Biochemist: The target is a lipoxygenase domain-containing protein from fabids: MSDCDQFSCFRDEEFSRQTLAGLNPYSIELVTEWPLKSKLDPEIYGPPESLITTELVEKEIKGCMTVNEALEGKRIFILDYHDLYMPFVNKVREIEGTTLYGSRTLFFLTEDGTLRPVAIELTRPPVGDKPQWKQAFTPTWAVEAR

The starting antibody Fv, with heavy chain (HC) and light chain (LC) each numbered sequentially, is: VH: QVQLKQSDAELVKPGASVKISCKASGYTSSNLYIHWVKQKPEQGLDWIGYIKVKSGKTKYNEKFKDKVTLTADKSSSTASMHLNSLTSEDSAVYFCKRYVENGEYWGQGTTLTVSS VL: DILMTQSHKFMSTSVGDRVSITCKASQDVMFEFAWYQQKPGRSPKVLIYSALSRATGVPDRFTGSGSGTDFTLTISNVQSEDLTDYFCQQDDRYPETFGVGTKLELK

A model of the two together, with the target as the first chain:
């Protein structure tokens, strides 16, 4: 708890820069429902559960507070394109060779009023015989992957 | 445990046809696709195509489209690859494979030798 | 067709070393990429699927990294049983295509 207000963003410059450069801040919303879950048909789109779990978030904010405390304090925000993009992911890759994923970007509002990115989740729905693929990317993951 | 069992090695004469089979055991999934791969020792791996066992839907690599016909028997969960007009260039090990939740399973391979 | 290029046909290493095998796709395949191990006379065994994910039963000394066009398989603490062939593969677009392989040999 004592480190909550002293939590500094790792200078993971690449993770933060790419997250912020791709954003439309107009669409960042307060999270009011937890856990994060797709409303799409799981028979078509695969498991609805997000990899951005309570455990993942609490690890990335160094255990400063629980997710429930953060939700009650209005400290968690999201850019959630998962359900919007998932129906088009397979079509886009067929037609133009462009890349599209279902995506979520979760943010934590720090005491100084900064929205800090906590996680990005990418999802590819099932395609042919390949099952749904999903991956979460965090500042901790980016350091360990290097 | 998931297994893909392939038919035994074949020694055949040029111009003949052959059938290589691949039986899936341990699952009754309706979403079973069997992919086929050719391997020559010094030339690497070539993807031949797939068949969806339940429906018989196929996809072929264009370079094998006139050589290979894929069929399936959904009651036995068996896919078969038919090669026609065999030449020495068809001598290879042929594998079947499938995608699964946390990886892939491959059959043991079937060696085809085309010799006069 | 997407060309998969493994720049080294052979790599020499010692037991206990860390080695990295690379593969380059001729176009962006996103995360639709796999690494395989193949021992003589055996079928390929998938090590890494979807570029980053370790397949069931694969030791954690095997790590996949990269996305798009540039991919790396890293083997930490090489064991004697790891001295064999490794292939990359893309499954983003049909036909699926494979690299020609890299043989990991004892130095």
């Amino acid at each position: 708890m004592s480190d909550c207000d002293q939590f500094s963003c790792f200078r993971d410059e690449e993770f933060s820069r790419q997250t912020l450069a791709g954003l439309n801040p107009y669409s960042i919303e307060l999270v009011t429902e937890w856990p994060l879950k797709s409303k799409l048909d799981p028979e078509i789109y695969g498991p609805p559960e997000s990899l951005i779990t309570t455990e993942l978030v609490e690890k990335e904010i160094k255990g400063c507070m629980t997710v429930n405390e953060a939700l009650e304090g209005k400290r968690i925000f999201i850019l959630d394109y998962h359900d919007l993009y998932m129906p088009f992911v397979n079509k886009v890759r067929e037609i133009e060779g462009t890349t599209l994923y279902g995506s979520r970007t979760l943010f934590f509002l720090t005491e100084d009023g900064t929205l800090r990115p906590v996680a990005i989740e990418l999802t590819r729905p099932p395609v042919g015989d390949k099952p749904q693929w999903k991956q979460a990317f965090t500042p901790t993951w980016a350091v360990e992957a290097r | 445990q998931v297994q893909l069992k392939q038919s035994d090695a074949e020694l055949v004469k040029p111009g003949a046809s052959v059938k290589i089979s691949c039986k899936a055991s341990g699952y009754t999934s309706s979403n079973l696709y069997i992919h086929w791969v050719k391997q020559k020792p010094e030339q690497g791996l070539d993807w031949i195509g797939y068949i969806k066992v339940k429906s018989g839907k196929t996809k072929y690599n264009e370079k094998f489209k006139d050589k290979v016909t894929l069929t399936a028997d959904k009651s036995s969960s068996t896919a078969s690859m038919h090669l026609n007009s065999l030449t020495s260039e068809d001598s290879a090990v042929y594998f079947c494979k499938r995608y699964v939740e946390n990886g892939e399973y491959w059959g043991q391979g079937t060696t085809l030798t085309v010799s006069s | 067709d997407i060309l998969m290029t493994q720049s080294h046909k052979f790599m020499s290493t010692s037991v206990g070393d860390r080695v990295s095998i690379t593969c380059k796709a001729s176009q962006d395949v996103m995360f639709e990429f796999a690494w395989y191990q193949q021992k003589p006379g055996r079928s390929p065994k998938v090590l890494i699927y979807s570029a980053l994910s370790r397949a069931t039963g694969v030791p954690d000394r095997f790590t996949g990294s990269g996305s798009g066009t540039d991919f790396t398989l890293t083997i930490s603490n090489v064991q004697s049983e790891d001295l064999t062939d490794y292939f990359c593969q893309q499954d983003d677009r049909y036909p699926e295509t494979f690299g020609v392989g890299t043989k990991l040999e004892l130095k």

Structural biologist: Every structure and outcome here is a prediction, with no binding measurements behind it.

Biochemist: What happens with HC N31V plus LC M30F, F31N and D91F?

Structural biologist: Predicted affinity falls from the start. LC F31 lies against target Y101, L122, W133 and F137; asparagine keeps only W133 and hydrogen-bonds to Q135, while LC F30 partly takes over that patch. LC F91 cannot keep the salt bridge to target K130, and the pose shifts.

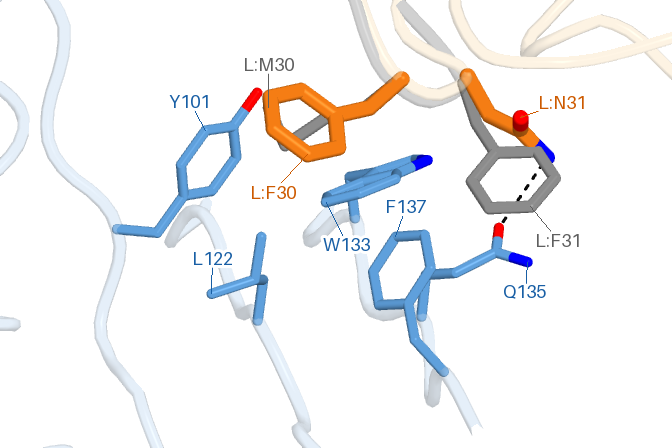
LC M30F and F31N near target Y101, W133 and F137, with the old binder laid onto the new pose, old side chains gray, new ones orange and target residues blue. These views use one predicted model apiece and draw its polar contacts as dashes; the description keeps to bonds found in a majority of the models.

Biochemist: And LC F31W, S53N and D91E?

Structural biologist: This mutant ranks about level with the start, which remains the running best. Tryptophan covers the same patch as phenylalanine. LC E91 keeps a backbone hydrogen bond to target K130 but loses the salt bridge.

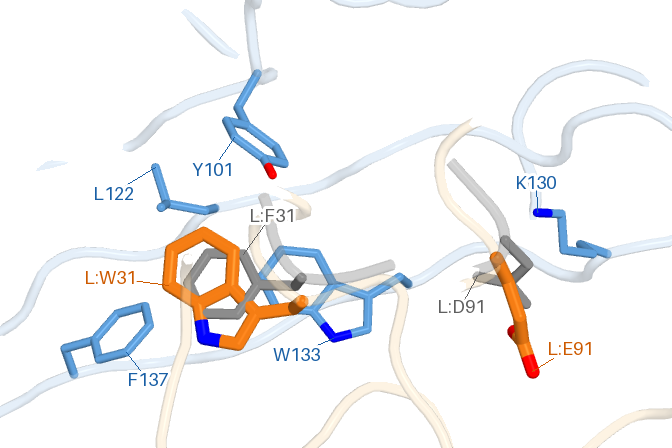
LC F31W and D91E with target Y101, K130 and W133.

Biochemist: What about LC M30H alone?

Structural biologist: Predicted affinity hardly moves. Histidine keeps methionine's contact with target T99 but lets go of Y101, so that contact seems dispensable.

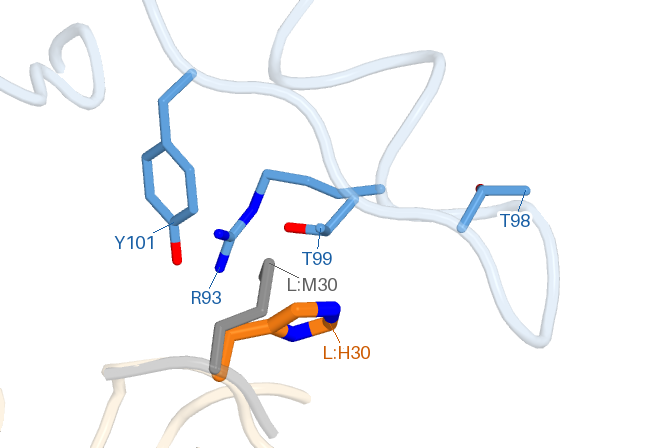
LC M30H beside target T99 and Y101.

Biochemist: How do HC N31K and LC D28Q, S50G and L52I fare?

Structural biologist: They rank better, and all carry forward in a new running best. In CDR-L2, LC I52 keeps leucine's contacts with target Q135 and F137 and adds W133 and W141. LC G50 withdraws from target W133, and LC S53 gains a hydrogen bond to target Q135. The loop may fit more snugly, though no single swap can claim the credit.

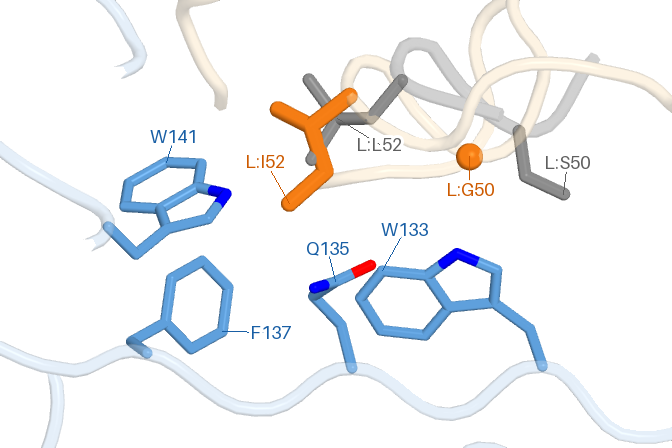
LC L52I and S50G with target W133, Q135, F137 and W141.

Biochemist: From there, what do LC F31L, Y49L, R93S and Y94L do?

Structural biologist: Predicted affinity falls sharply. LC L31 no longer reaches target L122 or F137, and framework LC L49 only grazes target W133, where tyrosine packed. LC S93 loses arginine's hydrogen bond to the backbone of target R93. Shorter side chains probably leave too much surface uncovered.

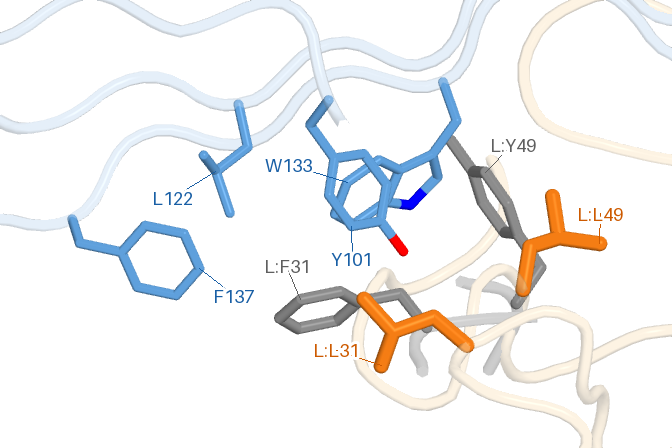
LC F31L and Y49L with target Y101, L122, W133 and F137.

Biochemist: And LC M30G by itself?

Structural biologist: It is expected to enhance affinity and joins the running best. Glycine gives up most of methionine's contact with target T99 and Y101, but LC R93 now packs against target R93 and hydrogen-bonds to the backbone of target I95. Removing the side chain may let CDR-L3 settle closer.

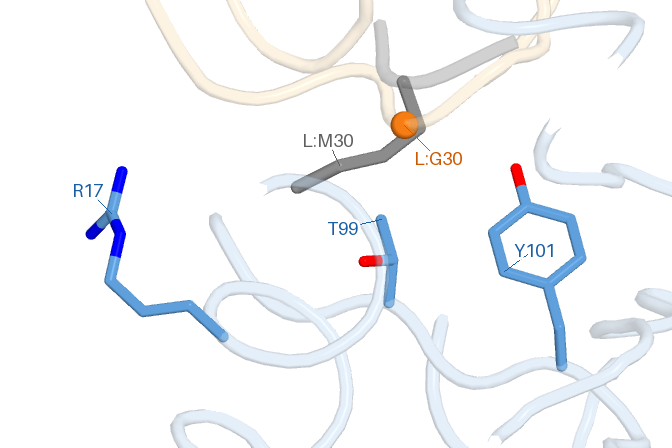
LC M30G near target R17, T99 and Y101.

Biochemist: What comes of LC Q27L, V29I, F31G and S53K?

Structural biologist: The mutant ranks worse. Without its ring, LC position 31 merely brushes target W133, and LC K53 loses serine's hydrogen bonds to target W133 and Q135. The pose shifts, pulling HC Y33, H35 and Y99 off target D129.

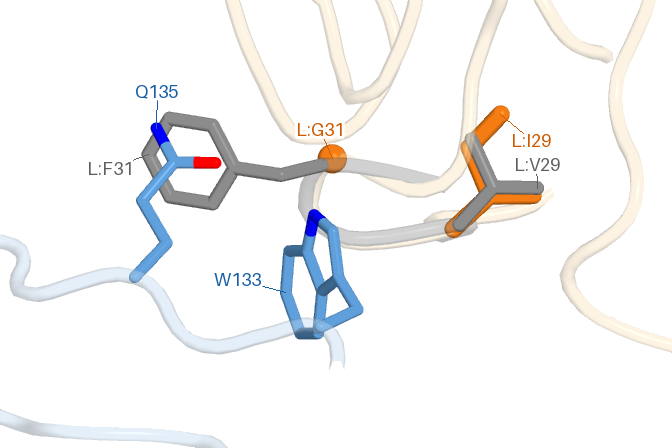
LC F31G and V29I with target W133 and Q135, the old binder laid onto the new pose.

Biochemist: How about HC Y99N and E101S with LC V29I and I52F?

Structural biologist: Together they are expected to reduce affinity. HC N99 hydrogen-bonds to target D129 but lacks tyrosine's packing against K130. LC F52 touches target F137 and W141 while abandoning W133 and Q135. Either loss could matter.

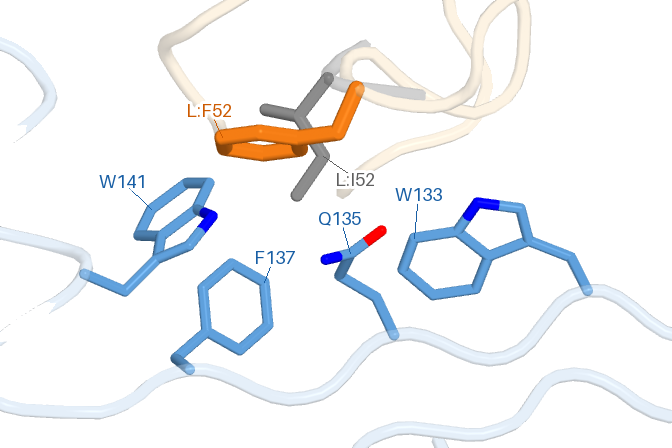
LC I52F with target W133, Q135, F137 and W141.

Biochemist: What about LC G30A, F31L and S53D?

Structural biologist: This ranks far worse. LC A30 adds contact with target T99 and Y101, and LC D53 preserves serine's hydrogen bonds. LC L31, however, packs only against target W133, and HC H35 loses its hydrogen bond to target D129. Leucine again seems a poor substitute for the ring, though it is never tested alone.

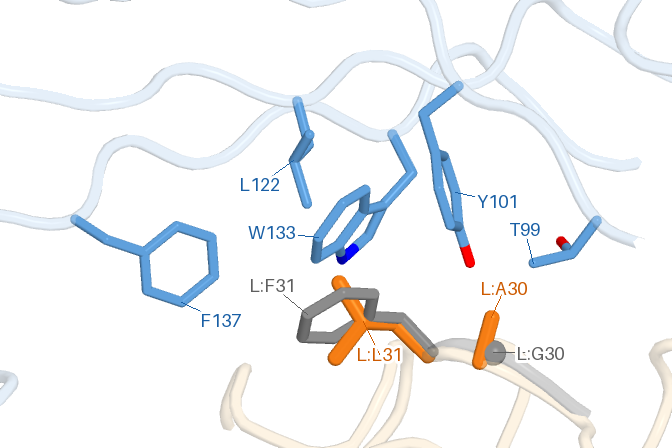
LC F31L and G30A with target T99, Y101, W133 and F137.

Biochemist: And HC V100W with LC Y49F and G50L?

Structural biologist: Predicted affinity falls. LC L50 now lies against target W133, but LC positions 49, 52 and 53 all lose their hold on it, as though displaced. HC W100, for all its size, just skims target P131 as valine does.

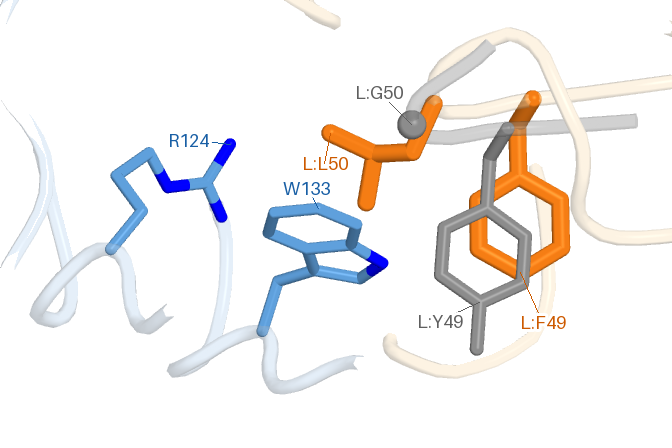
LC G50L and Y49F near target R124 and W133.

Biochemist: What does LC V29I do alone?

Structural biologist: Predicted affinity is essentially unchanged, and the running best stands. Either side chain makes only glancing contact with target T99 and Y101.

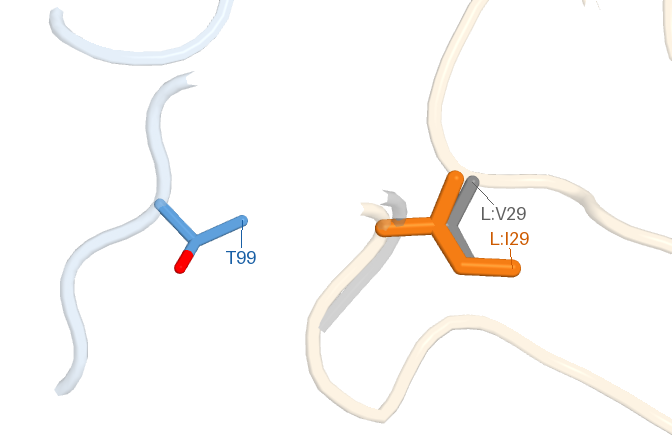
LC V29I near target T99.

Biochemist: And LC G30F?

Structural biologist: It ranks worse. The ring settles on target G97, T98 and T99, while LC R93 loses its packing against target R93 and its hydrogen bonds to the target backbone at I95 and T98. The new contact apparently costs more useful ones.

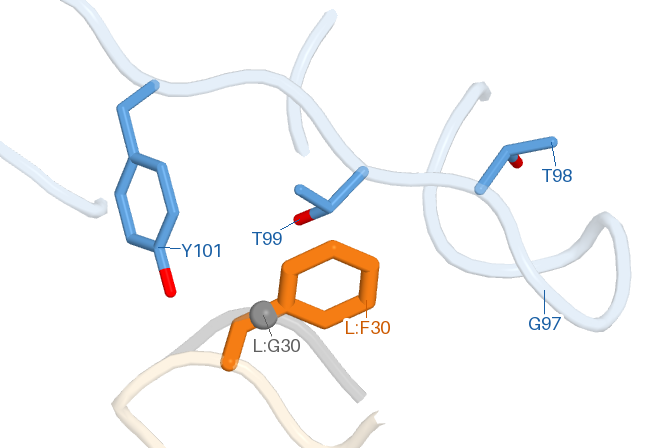
LC G30F with target G97, T98, T99 and Y101.

Biochemist: How does HC E101F fare with LC Q27E, G50F and I52T?

Structural biologist: That combination is expected to reduce affinity. LC F50 spreads over target Y101, R124 and W133 through Q135, and HC F101 makes a backbone hydrogen bond to target W133. But LC F31 and S53 lose target W133, and LC T52, though hydrogen-bonded to target Q135, gives up F137. Crowding around the tryptophan is a plausible cause.

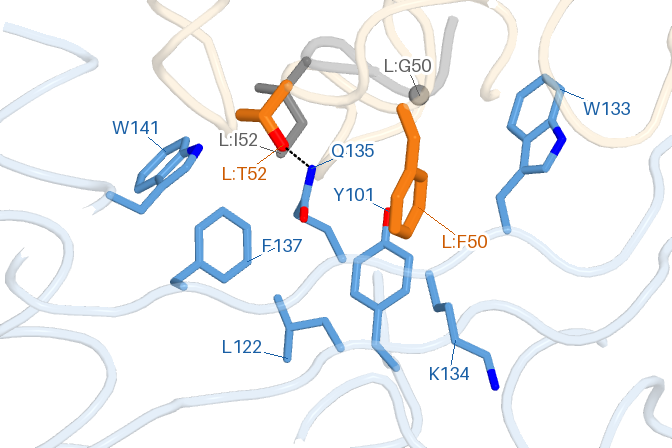
LC I52T and G50F with target Y101, W133, Q135 and F137.

Biochemist: What about just LC G50V?

Structural biologist: Predicted affinity falls. Valine gains packing against target W133 while LC Y49 loses it. Alongside the leucine and phenylalanine mutants, this suggests that bulk here competes with its neighbors for that ring.

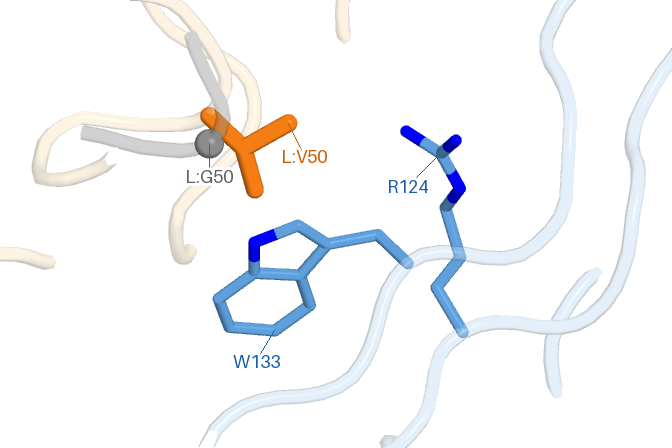
LC G50V near target R124 and W133.

Biochemist: And HC N102G with LC V29I and D92L?

Structural biologist: Predicted affinity rises, making this the running best. LC D92 forms a salt bridge with target R93; leucine trades that for packing against target R93 and T99 and a backbone hydrogen bond to the arginine. LC Q28 also gains a hydrogen bond to target T99. An exposed salt bridge competes with water, so the trade may pay. LC V29I is neutral alone and HC position 102 makes no steady contact, which points to LC D92L without isolating it.

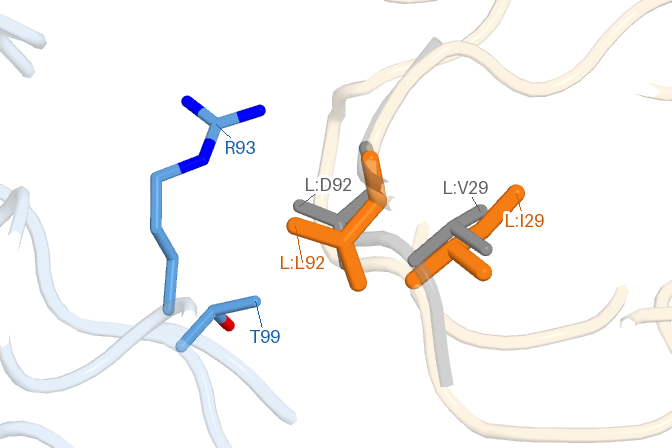
LC D92L and V29I with target R93 and T99.

Biochemist: What happens with HC Y99D plus LC G30T and R93I?

Structural biologist: The mutant ranks far worse, with no reliable binding arrangement predicted, so new contacts can't be read. Isoleucine cannot reproduce the arginine side chain's hydrogen bonds to the target backbone from R93 to I95, and HC D99 might repel target D129, but these are only inferences.

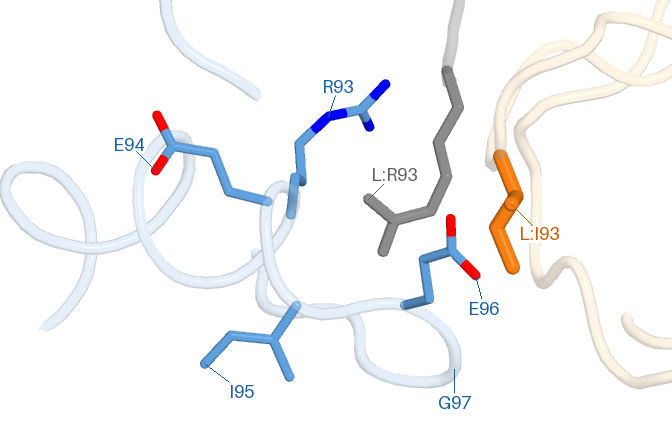
LC R93I with the target stretch from R93 to G97.

Biochemist: Which design is the overall best?

Structural biologist: The one carrying HC N31K and N102G with LC D28Q, V29I, M30G, S50G, L52I and D92L. It ranks far better than the start, and its interface is predicted with confidence: VH: QVQLKQSDAELVKPGASVKISCKASGYTSSKLYIHWVKQKPEQGLDWIGYIKVKSGKTKYNEKFKDKVTLTADKSSSTASMHLNSLTSEDSAVYFCKRYVEGGEYWGQGTTLTVSS VL: DILMTQSHKFMSTSVGDRVSITCKASQQIGFEFAWYQQKPGRSPKVLIYGAISRATGVPDRFTGSGSGTDFTLTISNVQSEDLTDYFCQQDLRYPETFGVGTKLELK

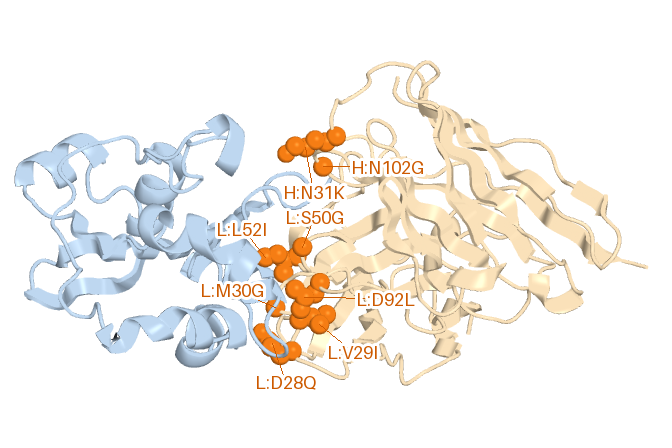
The whole final complex, with the target pale blue, the binder pale orange and side chains that differ from the start as orange spheres.

Biochemist: So what does this target want from a binder?

Structural biologist: The predictions favor an aromatic ring at LC 31, covering target Y101, L122, W133 and F137. Around target W133 and Q135 they favor LC Y49, a branched hydrophobe such as LC I52, and a small hydrogen-bonding residue such as LC S53. Glycine is preferred at LC 30 and 50, apparently to leave room for neighbors.

Near the target stretch from R93 to T99, they favor LC L92 for packing and LC R93 for hydrogen bonds to the backbone. The best design also keeps acidic LC E32 against target R93 and R124, acidic LC D91 and E96 against target K130, and HC Y33, H35 and Y99 around target D129.

Much of this evidence comes from combined swaps, but the predictions argue against losing the ring at LC 31, shortening LC R93, or adding bulk at LC 30 or 50 that displaces established contacts.